Target, a FimD/PapC C-terminal domain-containing protein from Arsenophonus (possibly one domain of it): MAIAHFATQIGYRVIFKLQHHSEAIPFGAMATLTDKTTITTSGIVDDQQQLYLTGVPVQGEFLITAGNNHNNYRCTYALPHDAILAKVHKITAVCQ

Starting binder, a 124-residue nanobody (VHH): QVQLVESVGGLVQPGDSLRLSCAASGPTSRILVMAWFRQVPGKEREFVSHINIFGFTNYADSVEGRFTISRDSAKRTVYLQMNTLAPEDTAAYYCAAGRLSGGGPIPAELAASWGQGTLVTVSS

Backbone model:
């Protein structure tokens, strides 16, 4: 079945290293990146505080939810000025 | 070490169907995604499909609508149902397991484990 939104999504492929000042974000937590009210990409937090997302804008934020929606983390990031679409980037996202 | 064993492939005619399976064994608790790739000699491995631990799937454009990925209830075996096979589907098919799962296709270099591959030949 073709995807309902066929428009080419412009965005980078990124492995985020997640930083939270006091606790590790739970393994298996789901991350979503939203443009306005539409989820444009999602991923799953691994056991090393890493998150792989595709279609990532040059800067922005995403939400991680875990447990029974009792734990929400808002993570912000910015890609370097020399980012290229063909590369998978590894960058830090700061989560609160 | 996670080990992946694919089923035997086959020689089929255009329009036929074939079902592949891949059984995972060993320490699978960190695996977030299982995937199928394929490779024609002289070309790079190309993504075919994946399924993550929540059951979300993704397909390469070339197989969407014809191939279906699924898994058993114990989540140790993944399947690739290949319908309406064409000669361009001829390739070695590889099962892969990954510890990183995003919304799009996983790059081959991020796969943590690979099966040995199984040949599917669709006569021309």
């Amino acid at each position: 079945m073709a995807i309902a939104h066929f428009a080419t999504q412009i965005g980078y492929r990124v492995i985020f290293k997640l930083q939270h000042h006091s606790e590790a974000i739970p393994f298996g937590a789901m991350a979503t990146l939203t443009d306005k009210t539409t989820i444009t990409t999602s991923g799953i937090v691994d056991d090393q505080q890493q998150l792989y997302l595709t279609g990532v804008p040059v800067q922005g934020e995403f939400l991680i939810t875990a447990g029974n929606n009792h734990n929400n983390y808002r993570c912000t990031y910015a890609l370097p000025h020399d980012a290229i679409l063909a590369k998978v980037h590894k960058i830090t996202a700061v989560c609160q | 070490q996670v080990q992946l064993v694919e089923s035997v492939g086959g020689l089929v005619q255009p329009g036929d169907s074939l079902r592949l399976s891949c059984a995972a064994s060993g320490p699978t608790s960190r695996i977030l995604v299982m995937a199928w790739f394929r490779q024609v000699p002289g070309k790079e491995r190309e993504f075919v499909s994946h399924i993550n631990i929540f059951g979300f799937t993704n397909y390469a454009d070339s197989v969407e609508g014809r191939f279906t990925i699924s898994r058993d209830s114990a989540k140790r075996t993944v399947y690739l149902q290949m319908n309406t096979l064409a000669p361009e589907d001829t390739a070695a098919y590889y099962c892969a397991a990954g510890r990183l799962s995003g919304g799009g296709p996983i790059p081959a270099e991020l796969a943590a484990s690979w099966g040995q591959g199984t040949l599917v030949t669709v006569s021309s």

The site lies mostly on strands of the target, including I15, M30, the stretch from T41 to D46, Q50, Y52 and T54, with F27 and D47 in loops. Numbering is sequential along each chain and follows no antibody scheme.

At the start, the binder's CDR1 meets target F27, I44, D46 and D47, and its CDR2 covers target M30 and I44. CDR3 hydrogen-bonds to the backbone of target S42 and I44, and rests side chains on target I15, D46, Q50 and Y52.

All structures and binding outcomes here come from computer models of the interface, and none is measured. Replacements are always in the binder, and each variant is compared with the working design, the best one so far.

L100R with L110A, both in CDR3, is predicted to bind more weakly. L100 lies against target I15, D46 and Q50. Arginine keeps I15 while forming a salt bridge with D46 and a hydrogen bond to Q50. Alanine, however, gives up the hold L110 has on target I15 and Y52. That lost nonpolar contact may outweigh the polar gains, though the pair does not separate them.

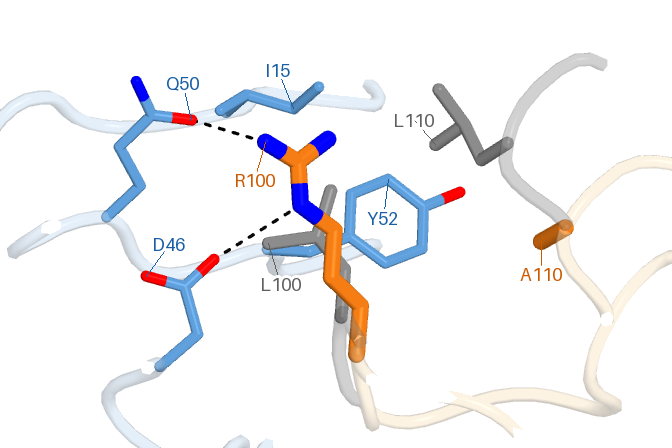
L100R and L110A near target I15, D46, Q50 and Y52, with old side chains gray, new ones orange and target residues blue. Each close-up shows one of several predicted models, with close polar atoms joined by dashes; the discussion ignores those that don't recur across predictions.

With R30G and L32I in CDR1, predicted affinity decreases. R30 lies against target D47 and forms a salt bridge with it, whereas glycine only grazes D47 and F27. Isoleucine at 32 keeps target F27 and I44 but loses D46, and binder S101 no longer packs against I44. Either replacement could be responsible for the thinner interface.

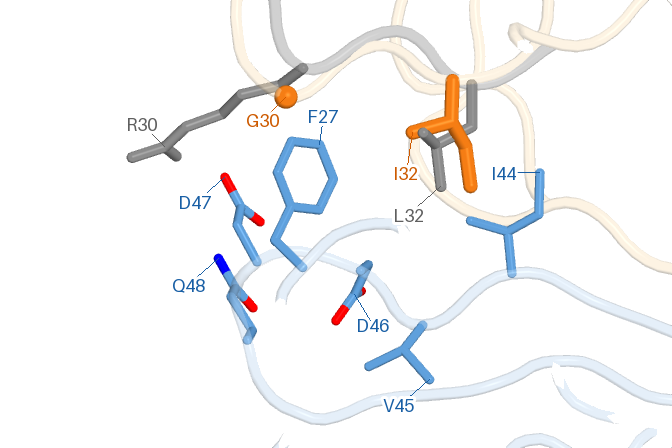
R30G and L32I beside target F27, I44, D46 and D47.

G103Y in CDR3 leaves predicted binding essentially unchanged. The backbone hydrogen bond to target S42 survives, and the new ring rests on target T41. The backbone bond to target T54 shifts from binder G104 to Y103. There seems to be room for a large side chain here, but no clear reward, so glycine stays.

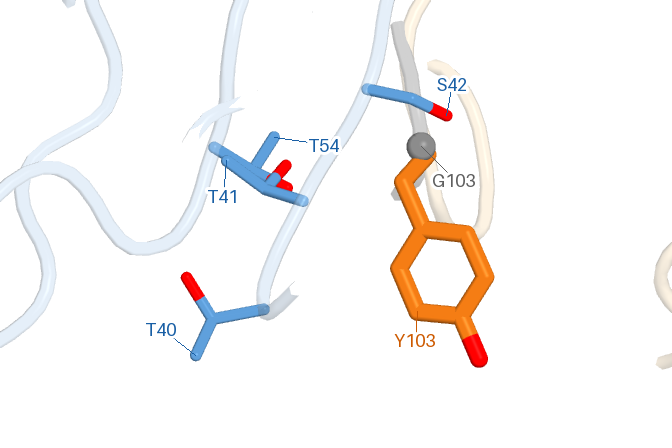
G103Y with target T41, S42 and T54.

L100K on its own is predicted to bind more tightly. Lysine retains leucine's contact with target I15 and adds Y52. Where leucine merely rests on target D46 and Q50, lysine forms a salt bridge and a hydrogen bond, respectively. Its hydrocarbon stem and charged tip plausibly suit a patch where nonpolar and acidic residues sit together. This variant becomes the working design.

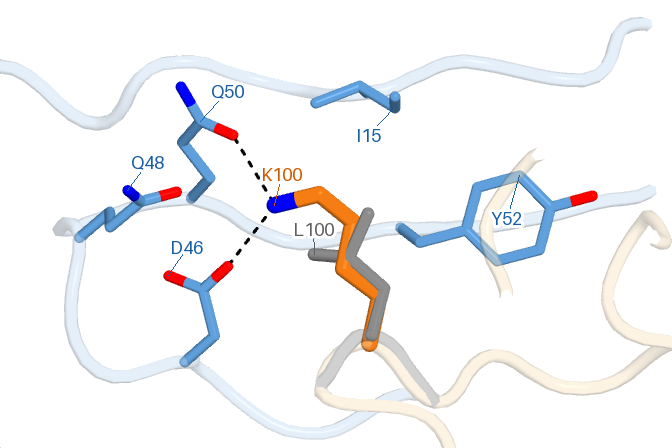
L100K among target I15, D46, Q50 and Y52.

The modelled interaction gets weaker with R30L in CDR1 and S101A in CDR3. Leucine at 30 touches target F27 and D47 but cannot keep arginine's salt bridge to D47. Alanine at 101 preserves serine's packing and backbone hydrogen bond with target I44. The lost charge pair is the more visible explanation, although neither replacement is tested alone.

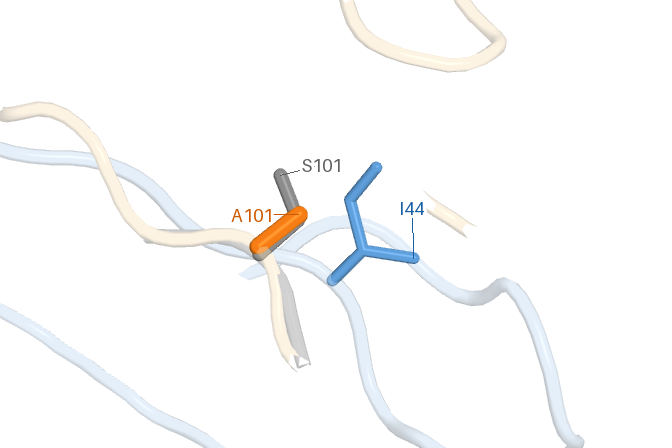
S101A next to target I44.

Pairing L32K in CDR1 with R99N in CDR3 greatly reduces predicted binding. In the working design, L32 sits against target F27, I44 and D46, and R99 forms a salt bridge with target D47. The variant cannot be placed reliably, so its contacts are unknown. Putting a charge against nonpolar residues and removing a partner for D47 are both plausible costs.

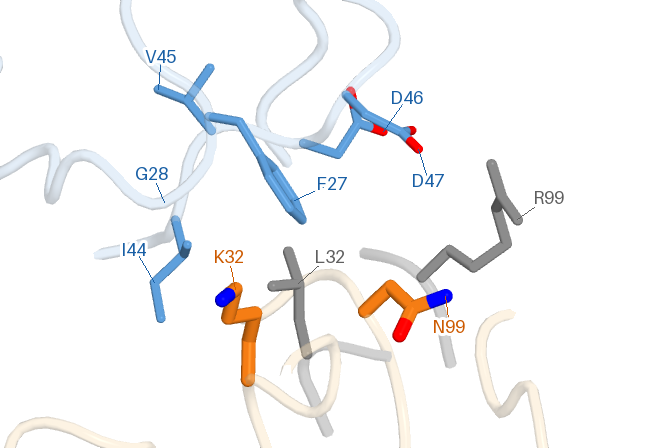
L32K and R99N with target F27, I44, D46 and D47.

G104L with L110A, both in CDR3, is predicted to bind much more weakly. Leucine at 104 keeps glycine's backbone hydrogen bond to target T54 and gains nothing further. Alanine at 110 again loses target I15 and Y52. The exposed patch probably contributes, and a side chain at 104 may also strain the loop.

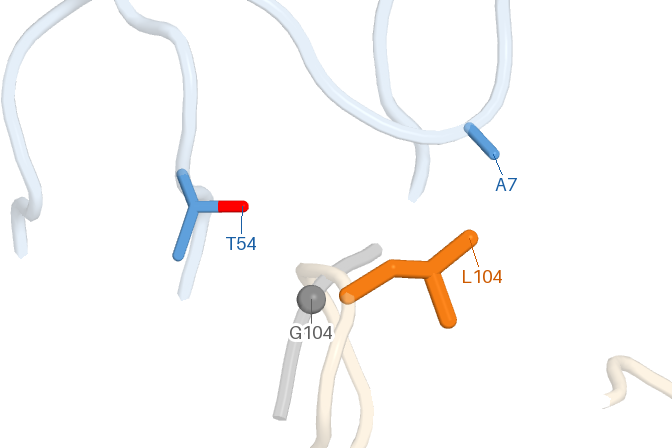
G104L near target A7 and T54.

Predicted affinity decreases sharply for K100A with G103R in CDR3. Alanine loses lysine's salt bridge to target D46, hydrogen bond to Q50 and packing on I15, and only brushes the surface. R103 keeps the backbone bond to target S42, adds another hydrogen bond to it, and takes over the T54 bond from binder G104. Binder F56 also leaves target M30. Since position 103 tolerates tyrosine, losing the lysine is the likelier cause.

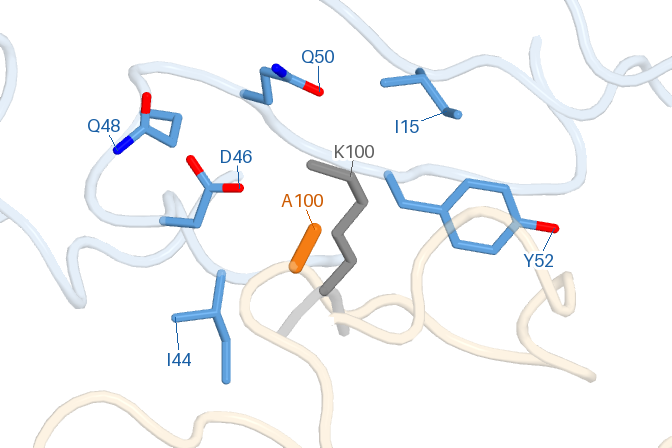
K100A with target I15, D46, Q50 and Y52.

With R99Y and K100A together in CDR3, the modelled interaction gets far weaker. The original residues form salt bridges with target D47 and D46, respectively, and neither replacement carries a charge. No dependable pose emerges. The result fits a need for positive charge opposite these aspartates, without showing which position matters more.

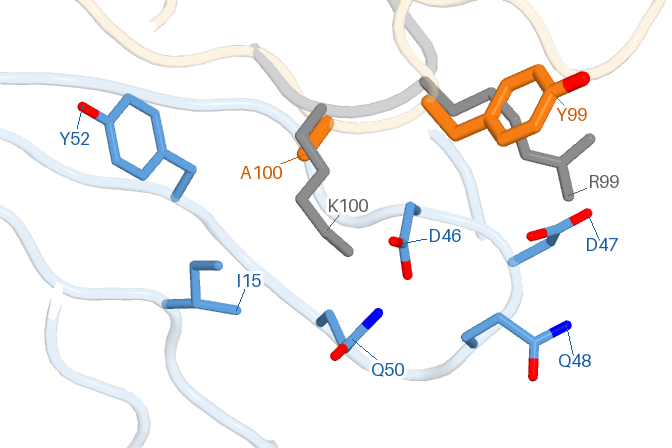
R99Y and K100A beside target D46, D47, Q50 and Y52.

Predicted binding stays about the same with T57G in CDR2. Neither threonine nor glycine makes a lasting contact with the target, which probably explains the indifference. The working design keeps T57.

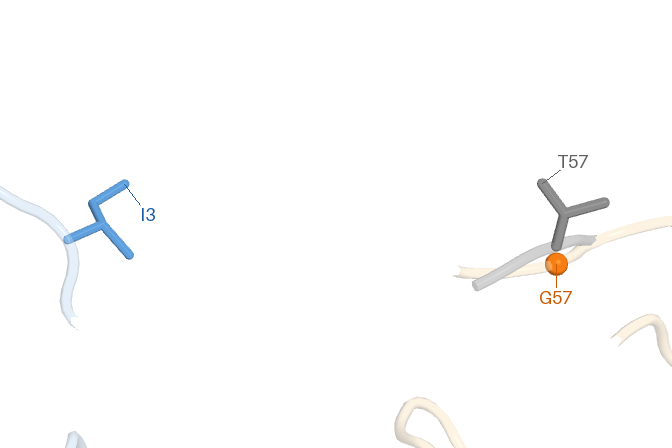
T57G with target I3.

Predicted binding is improved by S101V with L110F in CDR3. Valine keeps serine's backbone hydrogen bond and packing with target I44, while phenylalanine keeps leucine's partners, target I15 and Y52. Binder K100 no longer touches Y52. No new partner explains the gain, but valine is more hydrophobic than serine and favors an extended backbone, and an aromatic ring may cover I15 and Y52 more fully. Credit belongs to the pair, and both join K100 in the working design.

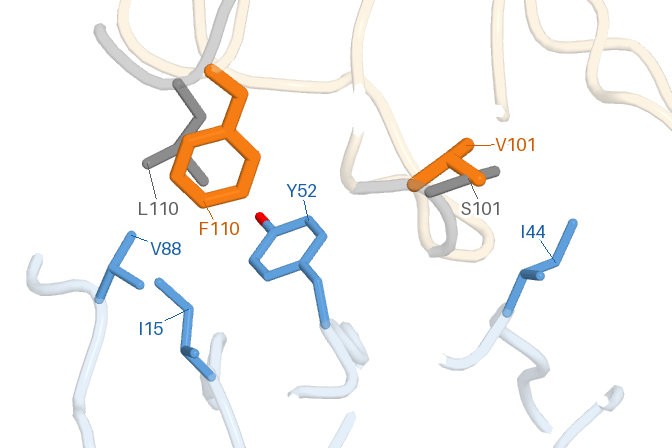
S101V and L110F with target I15, I44, Y52 and V88.

S29E in CDR1 makes no real difference to predicted affinity. Serine and glutamate alike only skim target F27, so the added negative charge appears to sit at the margin of the interface. It is not carried forward.

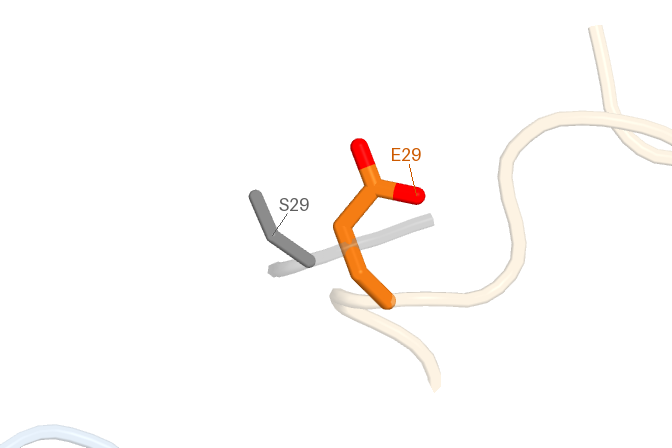
S29E, with no target residue close enough to be drawn.

S29N in CDR1 with F56Y in CDR2 is predicted to bind about as tightly as the working design. Position 29 remains on the fringe of target F27. Tyrosine at 56 lies on target M30 as phenylalanine does, and its hydroxyl finds no partner. The ring seems sufficient, and neither replacement is kept.

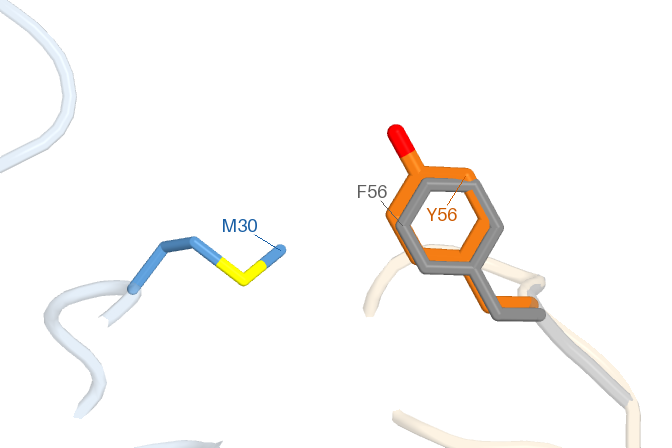
F56Y against target M30.

For S29R in CDR1 with F110Y in CDR3, predicted binding is reduced. Arginine, like serine, hardly reaches target F27. Tyrosine still packs against target I15 and Y52, and binder K100 regains Y52, so the contacts do not explain the decline. A hydroxyl may be unwelcome in this nonpolar spot, but an effect of R29 cannot be excluded.

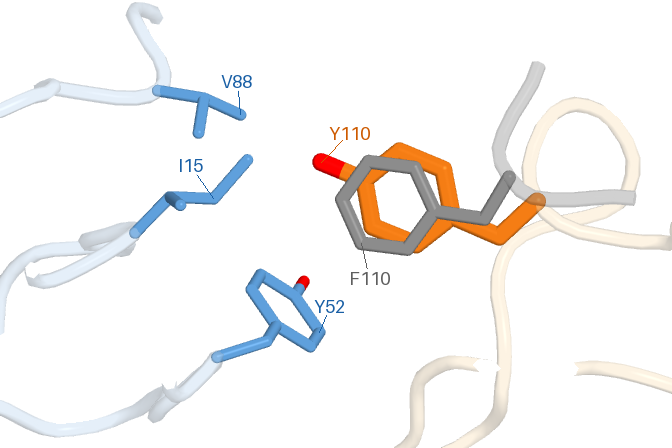
F110Y with target I15, Y52 and V88.

K100L with F110L, which restores the starting leucines in CDR3, makes the modelled interaction much weaker. L100 touches target D46 and Q50 without lysine's salt bridge or hydrogen bond. L110 keeps target Y52, but neither leucine now reaches I15. V101 is still present, so it evidently cannot sustain the predicted gains by itself.

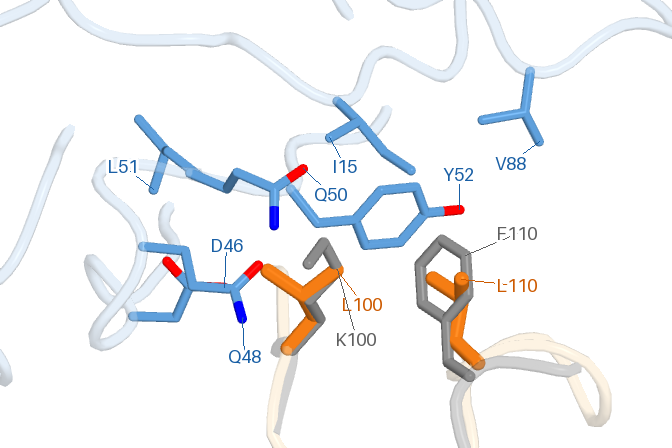
K100L and F110L among target I15, D46, Q50 and Y52.

S29Y in CDR1 with F110V in CDR3 brings a large decrease in predicted affinity. Tyrosine at 29 stays marginal to target F27, and binder R30 loses the packing it has on F27 in the working design. Valine at 110 loses target Y52 and scarcely meets I15. As with alanine, the side chain is probably too short for this patch, though Y29 may share the cost.

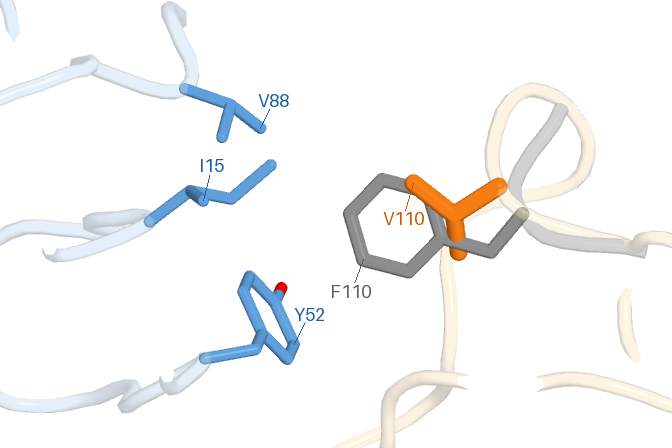
F110V near target I15, Y52 and V88.

G104K alone, in CDR3, is predicted to bind far more weakly. Glycine's backbone hydrogen-bonds to target T54, and with lysine there is no reliable pose from which to read contacts. Together with the earlier leucine variant, this suggests that the loop needs glycine's small size or backbone freedom here. Repulsion from nearby target R13 could add to the penalty for lysine.

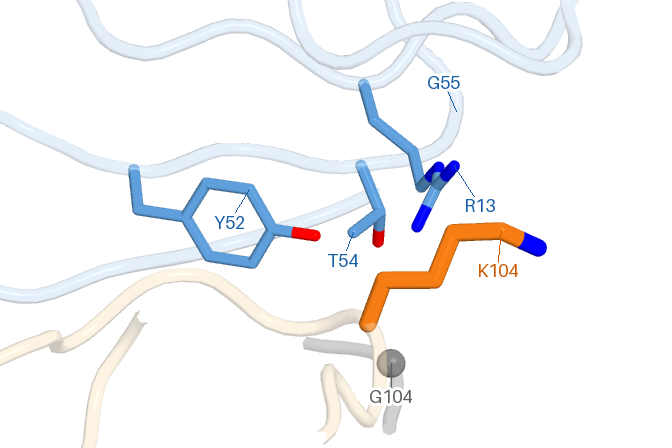
G104K laid onto the working design's pose, with target R13, Y52, T54 and G55.

Predicted binding is strongly reduced by S29T in CDR1 with F110W in CDR3. S29 has only glancing contact with target F27, whereas F110 sits on target I15 and Y52. The variant's placement is too uncertain to give new contacts. Since position 29 accepts glutamate and asparagine, the likelier inference is that tryptophan is too bulky at 110.

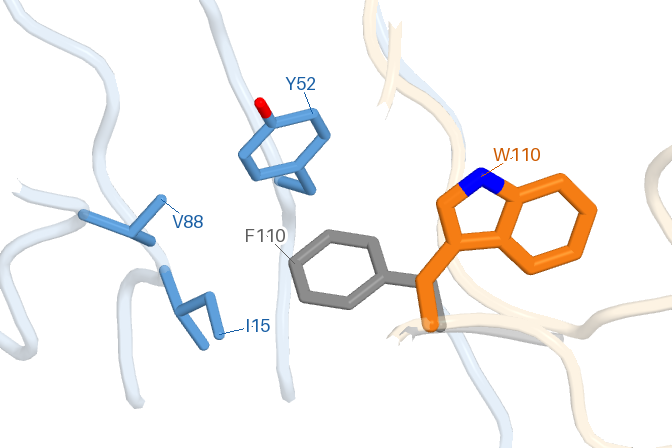
F110W laid onto the working design's pose, with target I15, Y52 and V88.

The best design overall carries L100K, S101V and L110F, all in CDR3. It has a confidently modelled interface and is predicted to bind much more tightly than the starting nanobody.

Final sequence: QVQLVESVGGLVQPGDSLRLSCAASGPTSRILVMAWFRQVPGKEREFVSHINIFGFTNYADSVEGRFTISRDSAKRTVYLQMNTLAPEDTAAYYCAAGRKVGGGPIPAEFAASWGQGTLVTVSS

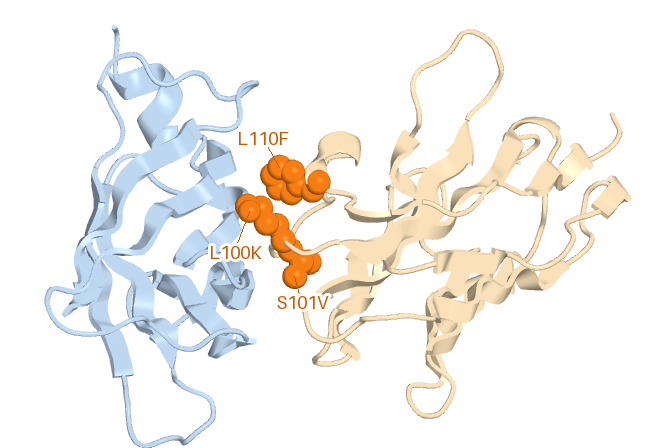
The final complex, with the target pale blue, the binder pale orange and the side chains changed from the start as orange spheres.

The predictions favor a binder whose CDR3 runs along the target's S42–I44 strand, with backbone hydrogen bonds from binder positions 101 and 103, and whose positive charges face target D46 and D47. Lysine at binder position 100 has the most direct support, combining packing on target I15 with polar bonds to D46 and Q50. Binder R99 supplies the final salt bridge to D47, while R30 packs against target F27 and D47. Variants that replace either arginine have weaker predicted binding, though always alongside another change.

The nonpolar surface favors hydrophobic side chains of matching size. Binder L32, V101 and CDR2 residues 52 to 54 surround target I44, the rings at binder 54 and 56 cover target M30, and binder P107 rests on target Y52. Phenylalanine at binder 110, introduced together with V101, spans target I15 and Y52. Binder positions 29, 57 and 103 tolerate some replacements without predicted benefit.

The predictions argue against replacing binder G104 with a large residue, removing the positive charges at 99 and 100, and, less certainly, placing a charge at 32. At 110, variants with the shorter alanine or valine, the more polar tyrosine or the larger tryptophan all fare worse in paired changes, leaving phenylalanine as the favored side chain.